Designing an antibody against a Paenibacillus DUF4279 protein

A tyrosine on one strand of the target, a DUF4279 domain-containing protein from Paenibacillus, offers its ring to an antibody Fv. The rest of the site spreads across other strands, several loops and part of a helix.

Target sequence: MSITGNCSLNISSTNLDFDLLGKLNLTPTSVVGKGDFLTSKRKALYDVWIFEIQITNTFPLNNALESIAGHLSNVRHELSSLKSRYDVSLNCYLRSDYAQMGIDIAPEILKSIAELELGLQIHILSFGGVDS

Starting design: VH: EVKLHQSGAELVNPGASVKISCKAPGYSYPYNAIEWVKQRPGHGLEWIGEILLDDGETNYNEKFKDKATFTADTSSNTAYMQLSSLTSDDSAVYYCAKSNIQYWGQGTTVTVSS VL: DIELTQSPSSMYASLGERVTITCKASQDIRDRVNWFQQKPGKSPKTLIYHTKFLMDGVPSRFSGSGSGQDYSLIISSLEFEDMGIYYCLQYYSPTRTFGGGTKLELK

Folding the sequences together gives this model.
């Protein structure tokens, strides 16, 4: 059974400058403004800029992380500037139809993320082994 | 690229119900919502409402609260919209959408026969 | 509900012309505007989100601008493939609303 979900670069602040984020040469997949209604009952507490890559059976976690880290290595100075101003993180949102999952992150990918000085957050949604 | 896959076209009788599915890829943070939109010729686009796939929280456009009912299967990342008490006014193309209506499904045509 | 008034409702334009479509909101919507193109028999295609961000694969001749209540979609040099119906959307309020559409036809 495969793990699905996404990996994303998340940049948040109470006051993001979206033009400055354009220097990363990434088209965001989502932009949320502080005070936006996420639902009728939920408002966003921060400005959030998100670039995500989907994890599928044919594009697993390592490929998604390698893609994001590879791009960010090409804009390291711009990234470093943003990290001094904003909350910048890599996030992996992983789902499995089973109660237990294992993940594997290749050493070279871990090295790349560490060289970028980025935290990696892993969010797991795991279901109790039924039909999916 | 985010792809949304909807169930196929429906031909239904007046007074009946129909249920449309929308399968979303992956899992999105900070929220994982599917939104629904109606399009009739000459009436433009109308937002019906939304459901969060994470916990089933719903929000309905007041115009549709007595017509549409949303459910979800979080394990399959699939949202459903049921339309009840169908009339000719419900004949339309129904779309699902994601991420503040940035990504669109292919649409599901519902035709209510006379 | 926030009303979006789209102008013009239809227009004819020549290849190479600069085309501007406007969307006026009944209140400040703080740049929460998406723009869509729809071809006959197809689902809408998002061109621009959050007023000015171009979706991946959308030609650079498309741009968006505006603030407050007044927003615009601009095609810098019209091409044949740009014919269709254009819509704006606001997502500032919990109840999303669309503009009435602009049909763009070749002169």
């Amino acid at each position: 059974m495969s793990i699905t979900g996404n990996c994303s670069l998340n940049i948040s602040s109470t006051n993001l400058d979206f033009d400055l984020l354009g220097k990363l040469n990434l088209t965001p997949t989502s932009v949320v403004g502080k005070g936006d209604f996420l639902t009728s009952k939920r408002k966003a507490l921060y400005d959030v800029w998100i670039f995500e890559i989907q994890i599928t059976n044919t594009f697993p976690l390592n490929n998604a992380l390698e893609s994001i880290a590879g791009h960010l290595s090409n804009v390291r100075h711009e990234l470093s500037s943003l990290k001094s101003r904003y909350d910048v993180s890599l996030n992996c949102y992983l789902r499995s139809d089973y109660a237990q999952m294992g993940i594997d992150i290749a050493p070279e990918i871990l090295k790349s993320i560490a060289e970028l000085e980025l935290g990696l957050q892993i969010h797991i949604l795991s279901f109790g082994g039924v039909d999916s | 690229e985010v792809k949304l896959h909807q169930s196929g076209a429906e031909l239904v009788n007046p007074g009946a119900s129909v249920k449309i599915s929308c399968k979303a890829p992956g899992y999105s943070y900070p929220y994982n919502a599917i939104e629904w939109v109606k399009q009739r010729p000459g009436h433009g686009l109308e937002w019906i409402g939304e459901i969060l796939l994470d916990d089933g929280e719903t929000n309905y456009n007041e115009k549709f609260k007595d017509k549409a009912t949303f459910t979800a299967d979080t394990s399959s990342n699939t949202a459903y919209m049921q339309l009840s008490s169908l009339t000719s006014d419900d004949s339309a193309v129904y779309y699902c959408a994601k991420s503040n209506i940035q990504y669109w499904g292919q649409g599901t045509t519902v035709t209510v026969s006379s | 509900d926030i009303e979006l008034t789209q102008s013009p409702s239809s227009m004819y334009a020549s290849l190479g012309e600069r085309v501007t479509i406007t969307c006026k909101a009944s209140q400040d919507i703080r740049d929460r505007v998406n723009w869509f193109q729809q071809k006959p028999g197809k689902s809408p295609k998002t061109l621009i989100y959050h007023t000015k961000f171009l979706m991946d694969g959308v030609p650079s001749r498309f741009s968006g601008s505006g603030s407050g209540q007044d927003y615009s979609l601009i095609i810098s040099s019209l091409e044949f493939e740009d014919m269709g119906i254009y819509y704006c959307l606001q997502y500032y309020s919990p109840t999303r609303t669309f503009g009435g559409g602009t049909k763009l036809e070749l002169k």

That tyrosine is Y93. Binder residues carry the label VH or VL, unlabelled residues belong to the target, and numbering is sequential along each chain. None of these antibodies has been made or assayed, so structures and outcomes alike are computed.

Problem: In round 1, VH A33 in CDR-H1 has no lasting contact with the target. What does VH A33->K do?

Solution: The mutant is expected to be a stronger binder and becomes the current lead. The lysine hydrogen bonds to the backbone of L38, probably because it can reach a loop that alanine cannot. Elsewhere, contacts form with T29 and Q54, while those with K41, L125 and F127 fade.

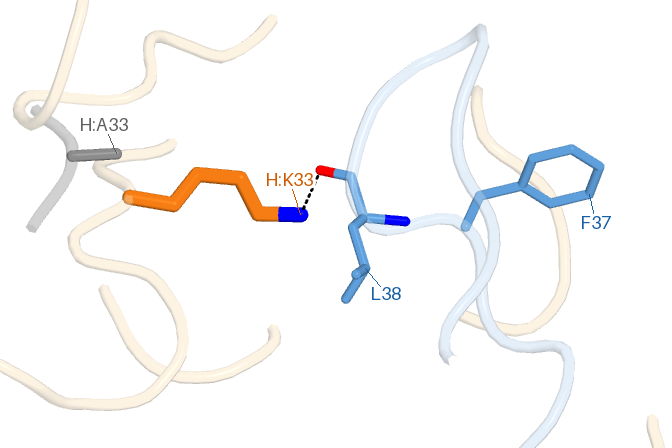
VH A33->K near F37 and L38, with the old side chain gray, the new one orange and target residues blue. Only one of the repeated predictions is pictured each time, with dashes for its possible hydrogen bonds; the text counts only contacts that most of the models share.

Problem: VL L54 in CDR-L2 grazes T27. How does VL L54->F fare in round 2?

Solution: Predicted binding is about the same, so the current lead stays. The ring also just grazes T27, apparently adding little. VH D55 and VH E57 regain the salt bridges to R42 seen in the starting design.

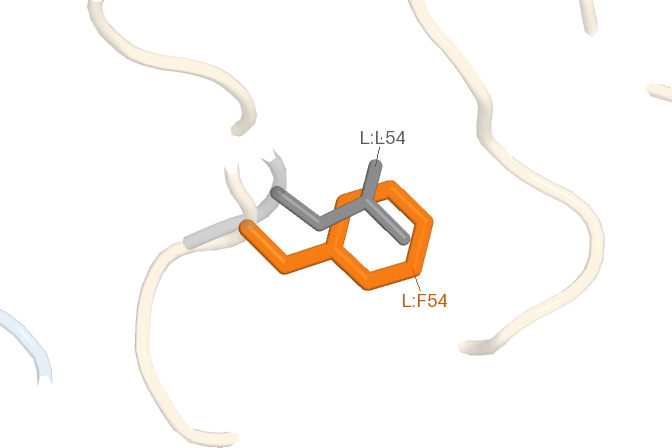
VL L54->F, with no target residue close enough to draw.

Problem: Round 3 tries VL Y92->G in CDR-L3, where the tyrosine brushes F37. What follows?

Solution: An equally strong binder is expected, and the mutation is not kept. Glycine makes no lasting contact, suggesting that the ring contributes little. The R42 salt bridges reappear here too.

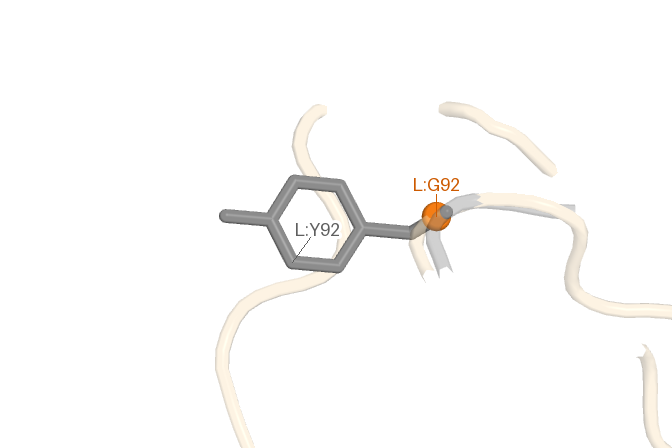
VL Y92->G, with no target residue within drawing range.

Problem: VH Y29 in CDR-H1 rests against Y93. What comes of VH Y29->I in round 4?

Solution: Expected strength hardly changes, and the tyrosine stays. Isoleucine meets Y93 and I50, its backbone hydrogen bonds to E52, and the R42 bridges return. Extra contacts evidently need not improve a prediction.

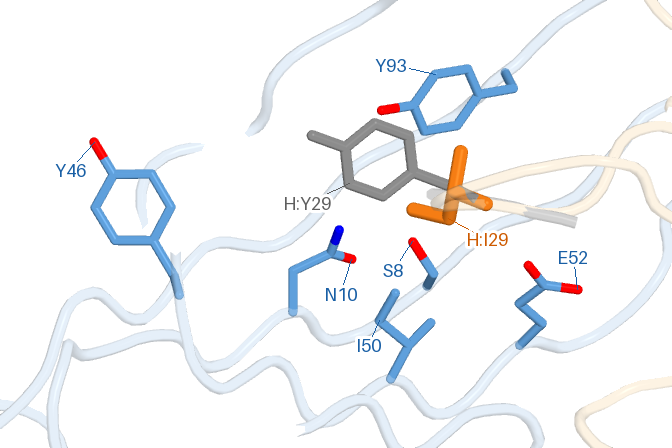
VH Y29->I among I50, E52 and Y93.

Problem: VH L52 in CDR-H2 lies against T39, and VL K52 in CDR-L2 forms a salt bridge with D19. How does round 5 go with VH L52->M and VL K52->N?

Solution: This variant is expected to be a weaker binder and is dropped. Methionine still meets T39, but neutral asparagine leaves D19. The lost charge pair is a plausible cause, although neither mutation is tried alone.

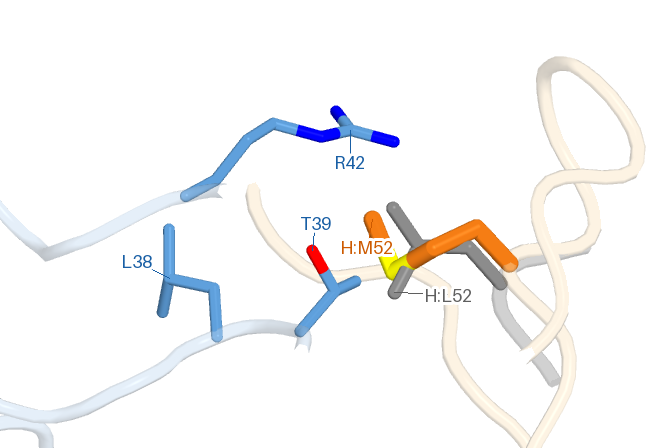
VH L52->M beside L38, T39 and R42.

Problem: Round 6 pairs VH S28->R in CDR-H1 with VL P94->V in CDR-L3. The serine lightly contacts E52, and the proline sits against F37. What is the effect?

Solution: A weaker binder is expected, so neither is kept. Valine holds on to F37, while arginine only skims L125. A long, positive side chain may fit poorly there, but the contacts do not settle the cause.

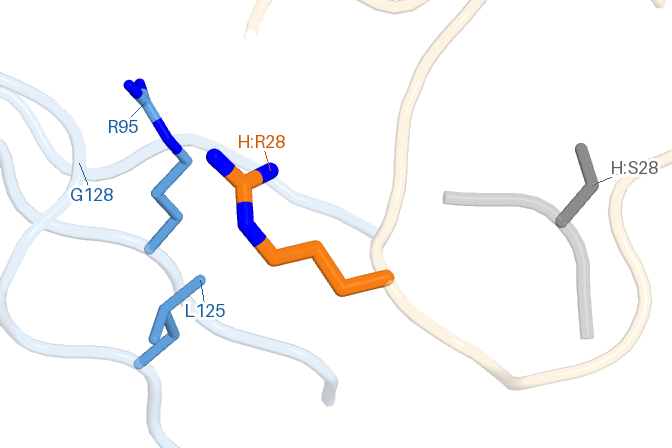
VH S28->R near R95, L125 and G128, with the old binder laid onto the new pose.

Problem: VH P30 in CDR-H1 grazes S30, V32, V48 and I50, and VL P94 still meets F37. What do VH P30->F and VL P94->A yield in round 7?

Solution: Together they give what is expected to be a stronger binder, now the current lead. Phenylalanine settles against V32, V48 and I50, and alanine retains F37. Covering that hydrophobic strand surface likely helps, though the credit cannot be divided.

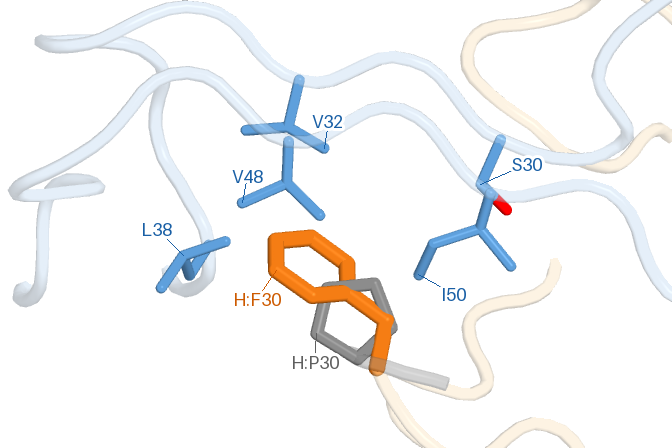
VH P30->F facing V32, V48 and I50.

Problem: VL R32 in CDR-L1 forms a salt bridge with D36, and VL M55 in CDR-L2 leans on T27. Where do VL R32->N and VL M55->F lead in round 8?

Solution: The pair is rejected as a far weaker predicted binder. No reliable bound structure emerges, so losing the charge pair and crowding T27 are only possible explanations.

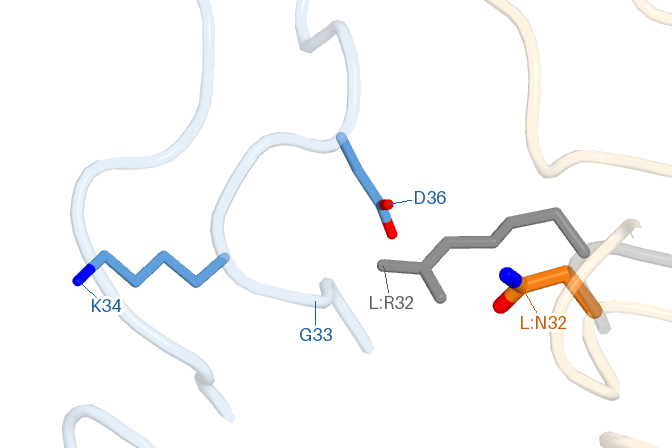
VL R32->N near G33, K34 and D36.

Problem: Round 9 combines VH F30->L, VH Y103->I and VL Y49->A. The phenylalanine covers V32, V48 and I50, the VH tyrosine in CDR-H3 meets T29 and hydrogen bonds to the P28 backbone, and the VL framework tyrosine rests on P28. What results?

Solution: This is expected to be a much weaker binder, and the current lead stands. Leucine leaves the hydrophobic patch, merely brushing N10 and Y93, and the other two positions disengage. Backbone hydrogen bonds at T29 and V31 also vanish. Removing three rings together probably loosens the fit, despite new contacts elsewhere.

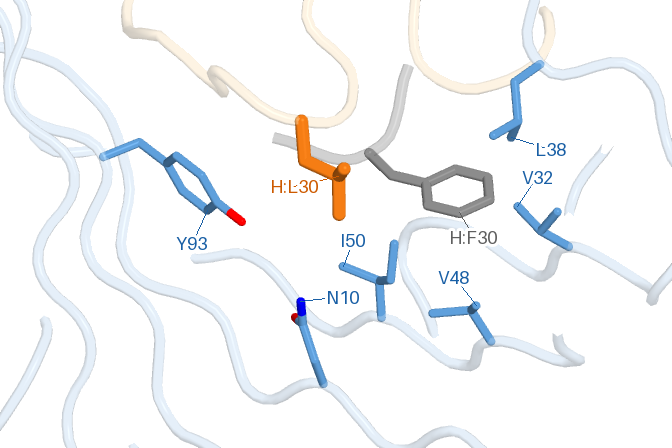
VH F30->L with V32, V48, I50 and Y93.

Problem: VH Y27 in CDR-H1 hydrogen bonds to R95 and, through its backbone, to N6. VH E57 in CDR-H2 hydrogen bonds to T39, and VL M55 meets T27. What about VH Y27->D, VH E57->H and VL M55->T in round 10?

Solution: Much weaker binding is expected, and all three are discarded. Aspartate keeps N6 and forms a salt bridge with R95, but histidine loses the T39 hydrogen bond, threonine scarcely reaches T27, and VH F30 slips off V32. These losses seem to outweigh the new charge pair.

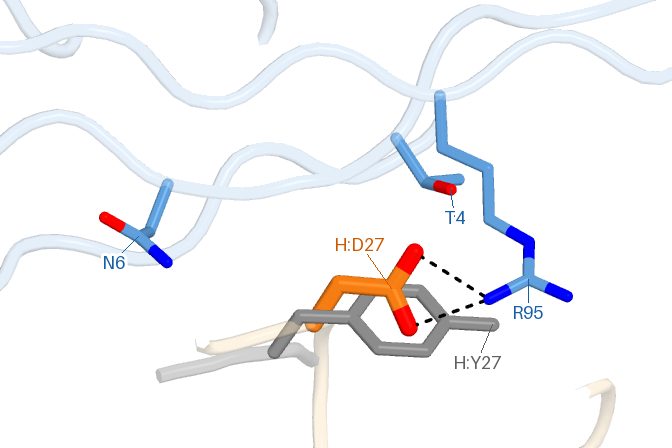
VH Y27->D beside T4, N6 and R95.

Problem: Round 11 makes VH E57->L, VH Y103->I and VL K52->N, at residues bonded to T39, the P28 backbone and D19, respectively. How does it fare?

Solution: It is expected to be a far weaker binder and is set aside. The complex cannot be modelled reliably. Each mutation removes a hydrogen-bonding group or a charge, which may explain the result.

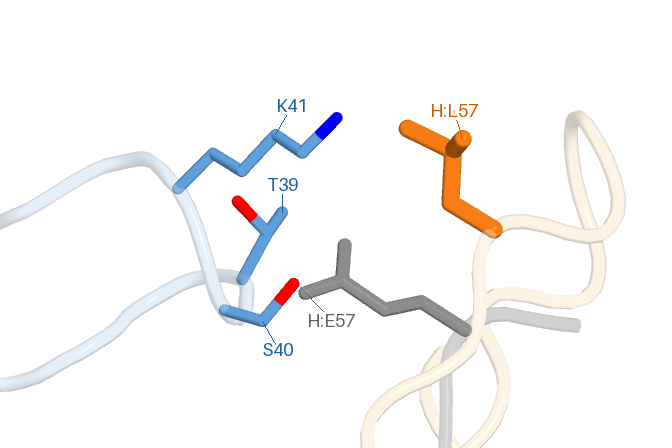
VH E57->L near T39, S40 and K41.

Problem: In CDR-H1, VH Y31 covers V32 and L38, while VH K33 now only grazes F37 and L38. VL K52 pairs with D19. What do VH Y31->W, VH K33->I and VL K52->R do in round 12?

Solution: The expectation is a much weaker binder, leaving the current lead in place. Tryptophan and arginine keep the old partners, isoleucine meets L38, and VL H50 gains F18, but VH F30 loses V32. Extra bulk or the missing lysine amine may unsettle CDR-H1, though the contacts hardly explain so large a drop.

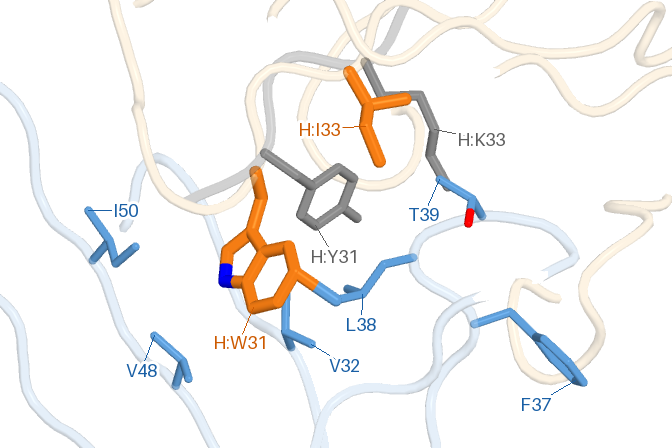
VH Y31->W and VH K33->I around V32, F37 and L38.

Problem: VL F53 in CDR-L2 lies across the helix residues F18 and D19. What does VL F53->V bring in round 13?

Solution: This single mutation is expected to make a far weaker binder, so phenylalanine stays. Valine retains F18 but loses D19, and VH contacts rearrange around P28, S40 and R95. The broad ring likely helps seat the whole Fv.

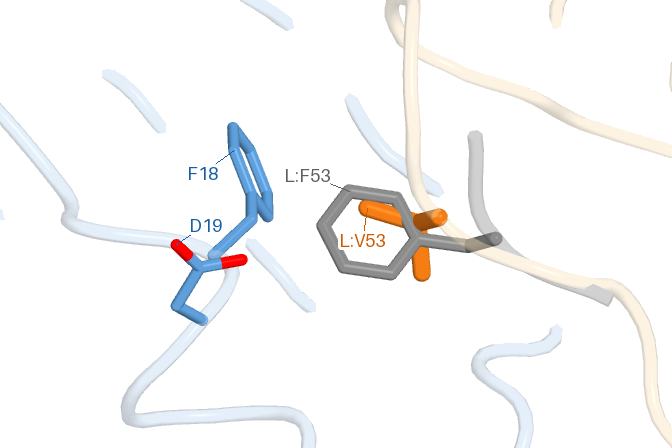
VL F53->V beside F18 and D19.

Problem: VH Y29 meets Y93, VH Y31 covers V32 and L38, and VL H50 in CDR-L2 skims F18. How do VH Y29->W, VH Y31->H and VL H50->L perform in round 14?

Solution: A stronger binder is expected, and all three enter the current lead. Tryptophan keeps Y93, histidine adds a hydrogen bond to S30 while retaining V32 and L38, and leucine nestles against F18. VL Y49 also gains V31. The polar bond and added hydrophobic contact may both contribute.

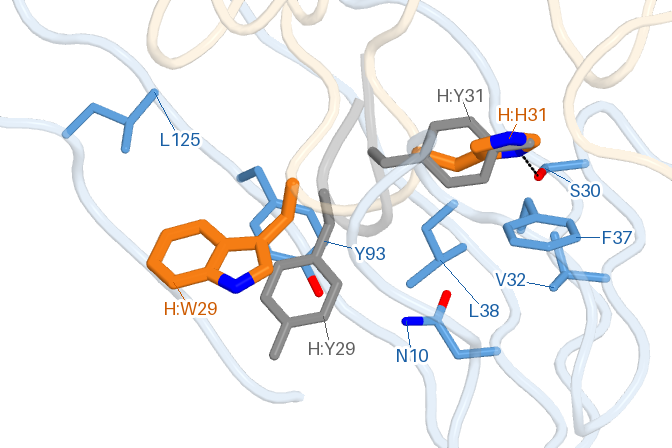
VH Y29->W and VH Y31->H among S30, V32, L38 and Y93.

Problem: The VH Y27 backbone bonds to N6, VH L52 meets T39, and VL R96 in CDR-L3 brushes F37. What happens with VH Y27->L, VH L52->I and VL R96->Y in round 15?

Solution: The variant is expected to be a weaker binder and is not adopted. The N6 and T39 contacts persist, but the new tyrosine finds no steady partner. VH K33 shifts its hydrogen bond from L38 to F37, and VH E57 loses R42, suggesting a poorer fit along that loop.

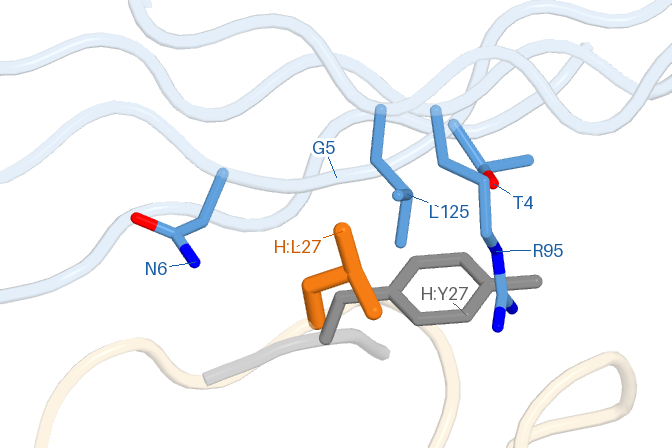
VH Y27->L near N6, R95 and L125.

The best design comes from round 14 and is expected to be a far stronger binder than the start. It carries VH Y29->W, VH P30->F, VH Y31->H, VH A33->K, VL H50->L and VL P94->A.

Final design: VH: EVKLHQSGAELVNPGASVKISCKAPGYSWFHNKIEWVKQRPGHGLEWIGEILLDDGETNYNEKFKDKATFTADTSSNTAYMQLSSLTSDDSAVYYCAKSNIQYWGQGTTVTVSS VL: DIELTQSPSSMYASLGERVTITCKASQDIRDRVNWFQQKPGKSPKTLIYLTKFLMDGVPSRFSGSGSGQDYSLIISSLEFEDMGIYYCLQYYSATRTFGGGTKLELK

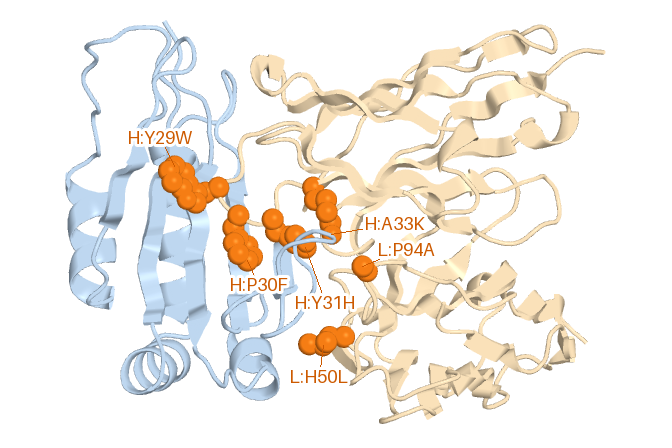
The final complex, with the target pale blue, the binder pale orange and side chains that differ from the start as orange spheres.

The predictions favor a CDR-H1 that combines hydrophobic cover with polar reach: phenylalanine at VH 30 over V32, V48 and I50, histidine at VH 31 beside S30, and lysine at VH 33 reaching the L38 backbone. VH 29 accepts aromatic or aliphatic side chains against Y93. At the F18 and D19 helix, they favor leucine at VL 50, a positive charge at VL 52 and phenylalanine at VL 53. Among these preferences, only VH K33 and VL F53 show an advantage through single mutations.

The predictions also favor keeping VL R32 opposite D36, VH E57 beside T39 and R42, and VH Y103, VL Y49 and VL M55 along T27 to T29. They argue against shrinking the rings at VH 30 and VL 53 or neutralizing established charge pairs, and they show that a new salt bridge need not make up for contacts lost elsewhere.